# Binder recognition of a DUF370 domain-containing protein

The target was a DUF370 domain-containing protein from a Bacillota bacterium.

Target sequence: MFVYLGKDTVIRASSIIAIINWEAVEGSENNHLFLKKAQTKELVRDIAGGKPHSMVITPNAVYLSSVSSTTLKKRAENPHYQAWDT

Starting minibinder: QKIEPEDLSIINIINAYPEARKKGKKPKDIAKILAKIYGNPDPGMYFNEEAADQLDKFEKFIKEVLA

The two are predicted to dock like this:
């Protein structure tokens, strides 16, 4: 089962470890540090187009998405709510 | 155990998972506990209970990021 992250990017729902609200990323030194380290190691996929709303953690990459954490959680919990830009 | 907003971080998951594994807990059981702590309502972080089979890979990935 796949979850749409935006910008023509889909990942397996089972690959999603955690979805972090962008406010929680900016409000937590630990989340911010983790993001900076992942960026330094080129493990970040920035697909937010300069306006991130969520950070998605998988076992092999960190995604920055313009889709809200609430929306991505809904998609991950219920594949019938997949919105393909309709 | 009390979770503060600044404790809603990926580092806290990273620290909790190896400890629980050392105590003999299975990834699936750990994922249920983490999903309960970080699940509903959405306090800024959502942990996916269905990712249990990926948690050992996740631990290795995090060691790479933080190395």

All structures and binding outcomes described here were computed, and none was measured.

## Round 1: L8Y

The interaction made by the L8Y variant gained predicted strength over the starting design, and the mutation was kept. In this binder loop, leucine and tyrosine made the same backbone hydrogen bond to target Asn31. The benefit may have been indirect, since binder Pro41 gained contacts with target Asn21 and Ser69, and binder Met45 with target Ala18.

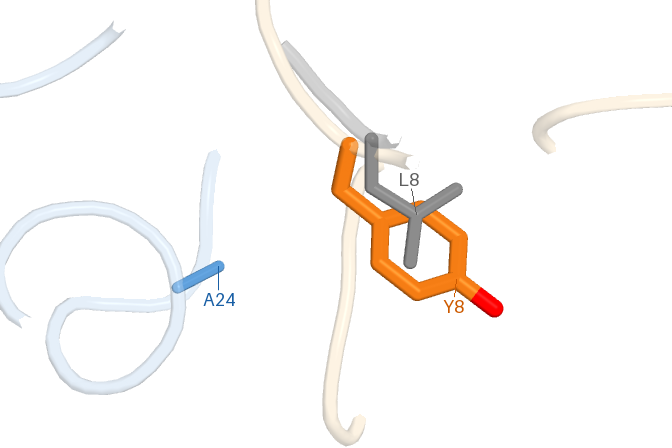
L8Y is shown near target Ala24, with the old side chain gray, the new one orange and the target blue. Here and below, any dashes link polar atoms that lie close in one sampled model; the text counts only contacts that most of the models share.

## Round 2: F47G

Taking on F47G cost the binder a great deal of predicted binding, and it was discarded. Phe47, on the binder's strand, had rested against target Ile17. Glycine held no lasting contact and the binder shifted on the target, suggesting that the ring anchored the strand.

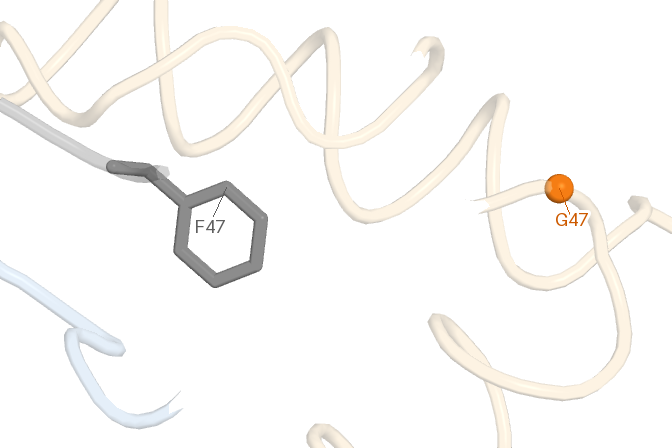
F47G is shown with the old binder superimposed on the new pose.

## Round 3: I11E

When I11E was introduced, the modelled complex was much weaker, so isoleucine stayed. Both residues lay against target Asn30 from the binder's first helix, and glutamate added a hydrogen bond to it. That bond perhaps could not repay the cost of drawing a charged group away from water.

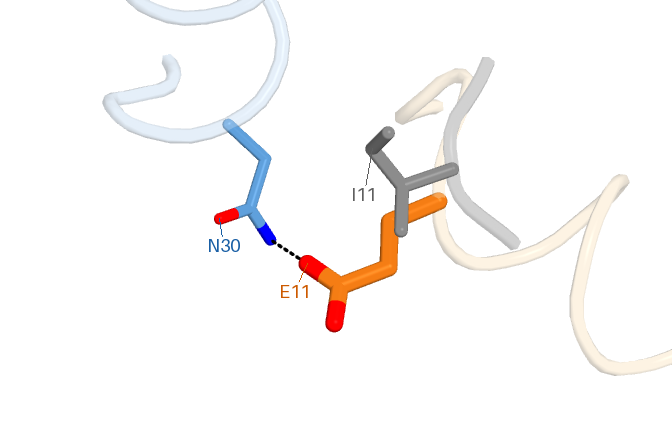
I11E is shown beside target Asn30.

## Round 4: G39S

The G39S variant was predicted to be a worse binder than the best design so far and was dropped. Binder Gly39 had made a backbone hydrogen bond to target Lys73, which serine lost. Glycine permits unusual backbone angles, and this loop may have needed them.

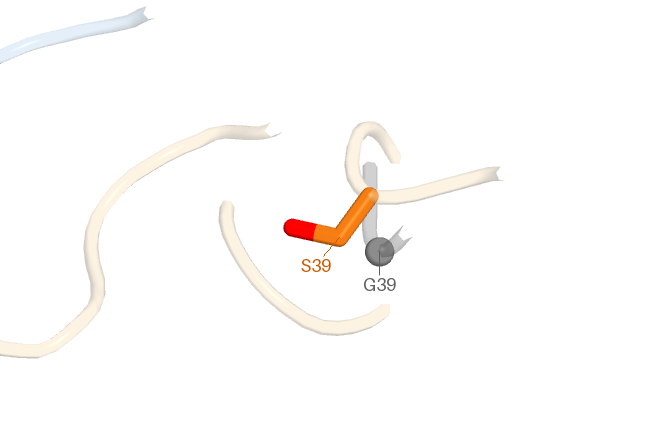
G39S is shown with no target residue close enough to draw.

## Round 5: I10V/Y46W

I10V/Y46W merited a look because it improved predicted binding, and both mutations were carried forward. On the binder's strand, Trp46 preserved tyrosine's backbone pairing with target Ile19 and its packing against Ile19 and Lys73, while the larger ring also reached Ala76. In the binder's first helix, Val10 still met target Phe34 and Ile57 but lost a backbone hydrogen bond to Asn31. Broader nonpolar coverage was a plausible cause, though neither mutation was tested alone.

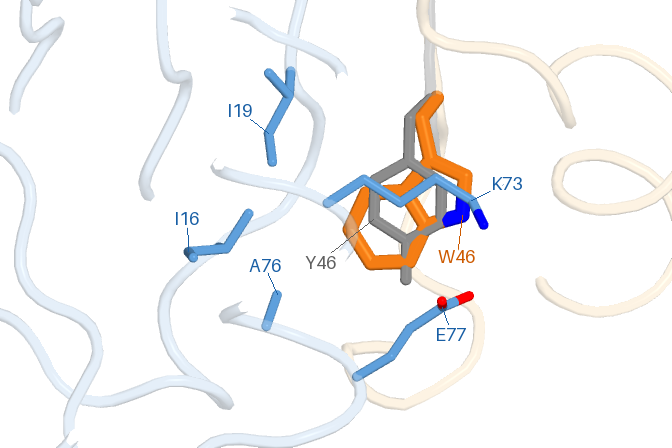
Y46W is shown among target Ile16, Ile19, Lys73, Ala76 and Glu77.

## Round 6: D7S/W46V

The interaction made by the D7S/W46V variant lost much of its predicted strength, and the pair was rejected. Binder Ser7 lacked the hydrogen bond that aspartate had made from the loop to target Ser28. Binder Val46 preserved the strand pairing, but its short side chain met only target Lys73, leaving Ile19 and Ala76. Either loss could have contributed.

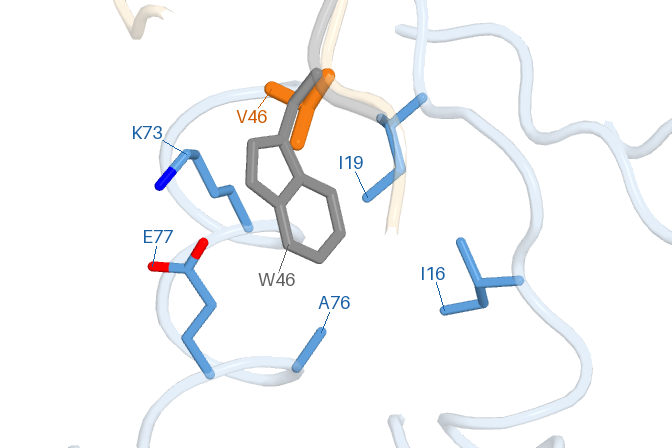
W46V is shown among target Ile16, Ile19, Lys73, Ala76 and Glu77.

## Round 7: F47V

Giving the binder F47V resulted in a large loss of computed binding, so Phe47 remained. Where phenylalanine had packed against target Ile17, valine only grazed Ile17 and Ala18. Valine generally suits strands, but it apparently lacked the necessary reach.

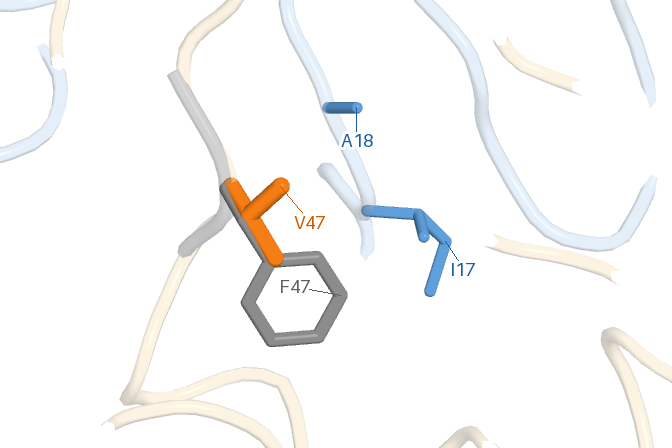
F47V is shown beside target Ile17 and Ala18.

## Round 8: F47L

With F47L in place, the predicted complex was far weaker, and the mutation was set aside. Leucine, although longer than valine, likewise only brushed target Ile17 and Ala18. Hydrophobic character alone seemed unable to replace the fit of the flat phenyl ring.

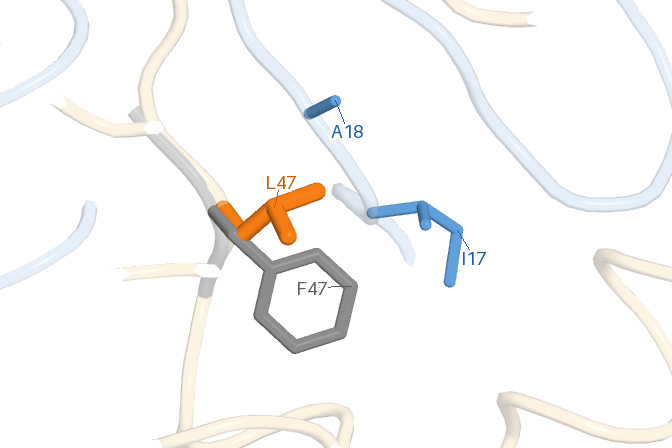
F47L is shown beside target Ile17 and Ala18.

## Round 9: S9L/N48F

The S9L/N48F variant was a much worse predicted binder than the best design so far and was not kept. Both mutations lay in binder loops. Leu9 gave up serine's hydrogen bond to target Asn31. Binder Phe48 kept its backbone pairing with target Ile17, but exchanged asparagine's hydrogen bonds to the backbone of target Ala13 and Ile16 for packing against Ile16, Ile19 and Ala76. The new nonpolar contact may not have compensated for leaving polar groups without partners.

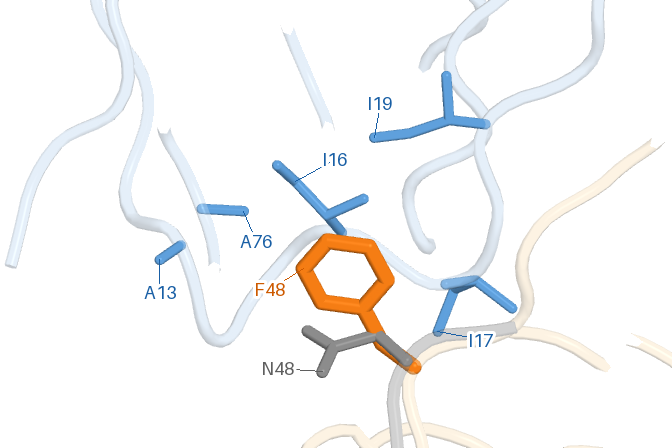
N48F is shown among target Ala13, Ile16, Ile17, Ile19 and Ala76.

## Round 10: F58H/E64M

F58H/E64M was notable for sharply impairing predicted binding, and it was discarded. In the binder's third helix, Phe58 had touched target Ile17 and Ile57, whereas histidine touched Ile17 and Pro59. Binder Met64 retained the backbone hydrogen bond to target Lys41 and added contact with Leu43. A more polar ring probably suited the isoleucines poorly, but the two mutations were not separated.

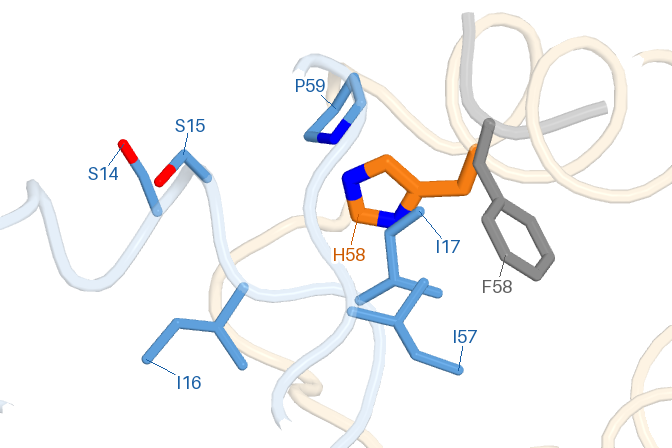
F58H is shown among target Ser14, Ser15, Ile16, Ile17, Ile57 and Pro59.

## Round 11: Y8H

The interaction made by the Y8H variant roughly kept the predicted strength of the best design so far, which retained Tyr8. Histidine preserved the loop's backbone hydrogen bond to target Asn31 but lost the contact tyrosine by then made with Ala24. That contact therefore appeared dispensable.

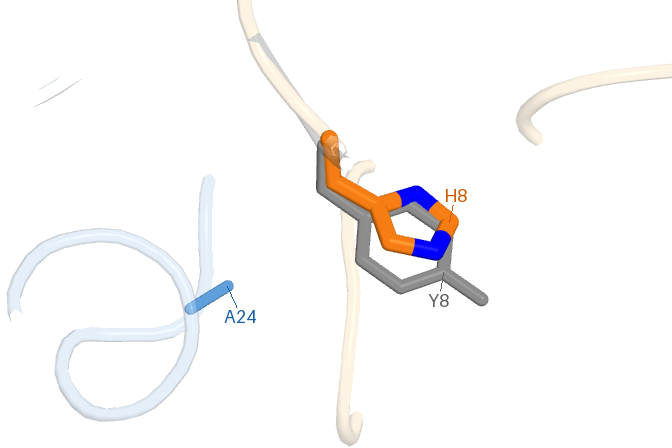
Y8H is shown near target Ala24.

## Round 12: P43D/W46Y

Taking on P43D/W46Y brought essentially no change in computed binding, and the pair was not adopted. In a binder loop, Pro43 had only skimmed target Asn21 and Ala24, and aspartate found no stable partner. Binder Tyr46 held on to target Ile19 and Lys73 but lost Ala76. The mutations may each have been neutral, or their effects may have cancelled.

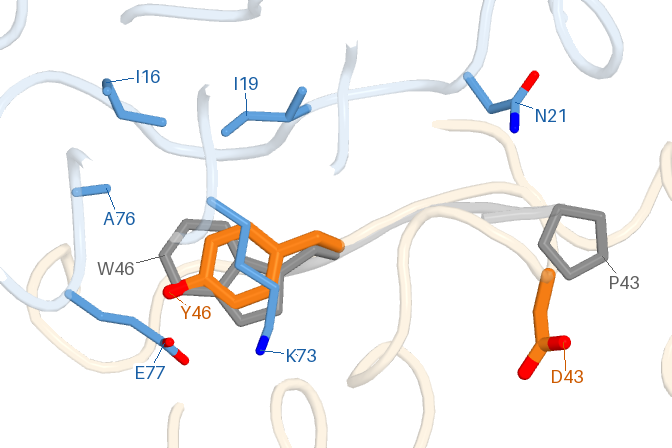
P43D/W46Y is shown with target Ile16, Ile19, Asn21, Lys73, Ala76 and Glu77.

## Round 13: F47W/Q54N

When F47W/Q54N was introduced, the modelled complex was much weaker, and neither mutation was kept. Binder Trp47 added target Ala18 to the Ile17 contact. In the binder's third helix, Asn54 stayed against target Pro59 and gained a hydrogen bond to the backbone of Ser14. These local gains did not explain the result, although binder Ser9 and Pro41 lost contacts elsewhere.

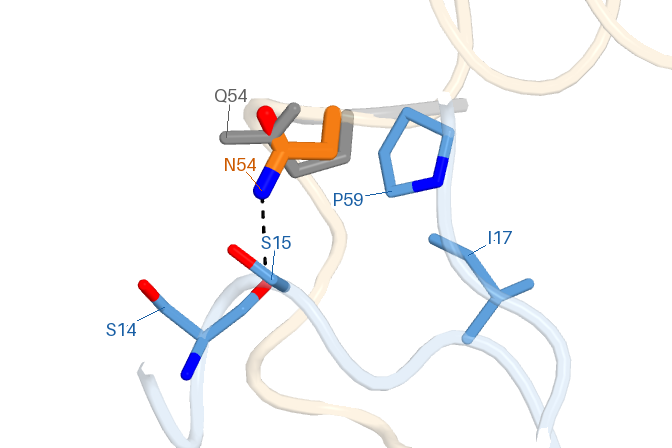
Q54N is shown among target Ser14, Ser15, Ile17 and Pro59.

## Round 14: S9N

The S9N variant was expected to bind less well than the best design so far, so serine stayed. This binder loop residue traded a hydrogen bond to target Asn31 for packing against Asn30. The small hydroxyl may have fitted this polar spot better than the longer amide.

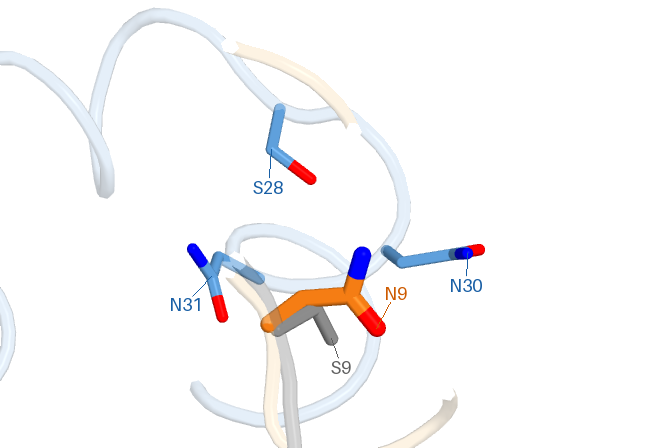
S9N is shown near target Ser28, Asn30 and Asn31.

## Round 15: D42S

D42S deserved attention because it greatly impaired predicted binding, and it was rejected. Asp42, in the loop before the binder's strand, had hydrogen-bonded to target Asn21, whereas serine made no persistent contact. The carboxylate's reach or charge probably helped secure this loop.

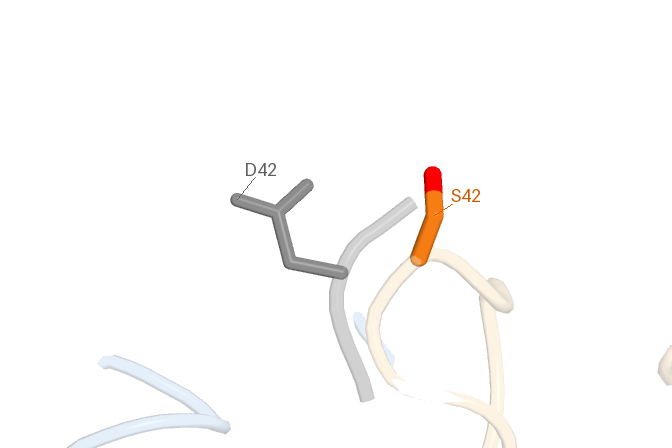
D42S is shown with the old binder superimposed on the new pose.

## Round 16: P43E

The interaction made by the P43E variant gained predicted strength over the best design so far, and the mutation was kept. Proline's faint contacts with target Asn21 and Ala24 disappeared, and glutamate formed no lasting ones, so direct contacts did not explain the gain. The loop may have settled differently: binder Pro41 regained a backbone hydrogen bond to target Asn21, and binder Asp42 switched from target Asn21 to Thr70.

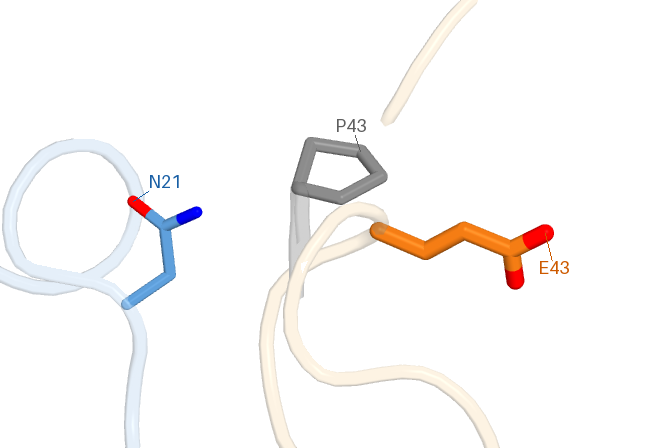
P43E is shown near target Asn21.

## Round 17: I13L

Giving the binder I13L resulted in a loss of predicted binding, and it was dropped. Ile13, in the binder's first helix, had no regular contact with the target, and leucine only just reached target Ile17 and Ala18. The contacts offered no clear cause, though packing within the binder may have changed.

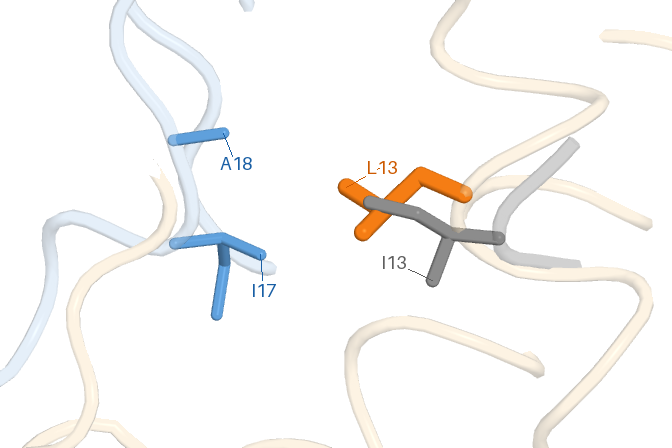
I13L is shown near target Ile17 and Ala18.

## The resulting design

The best design overall carried L8Y/I10V/P43E/Y46W. It was predicted to bind far better than the starting design, with a confidently modelled interface.

Final sequence: QKIEPEDYSVINIINAYPEARKKGKKPKDIAKILAKIYGNPDEGMWFNEEAADQLDKFEKFIKEVLA

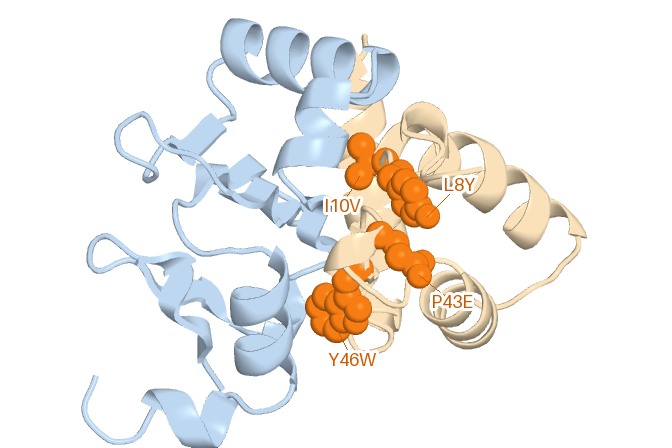
The whole final complex is shown with the target pale blue, the binder pale orange and the side chains that differ from the start as orange spheres.

## What the target asked of a binder

The predictions favored a binder strand and its flanking residues paired, backbone to backbone, with target Ile17, Ile19 and Asn21. On that strand they favored phenylalanine at 47, against target Ile17, and a large aromatic at 46, against target Ile19 and Lys73. Nonpolar binder residues at 10, 58, 61, 62 and 65 covered the target surface around Phe34, Leu43 and Ile57, although binder positions 61, 62 and 65 were never varied.

In the binder's loops, the predictions favored hydrogen-bonding side chains at Ser9, Asp42 and, less certainly, Asn48. They also favored glycine at 39, glutamate at 43, and tyrosine or histidine at 8.

They disfavored smaller, nonaromatic residues at binder position 47, glutamate at 11, leucine at 13 and serine at 39 or 42. Valine at 46, tryptophan at 47, phenylalanine at 48 and histidine at 58 were also suspect, though each was tried only alongside another mutation. An added contact was not in itself a sign of better predicted binding.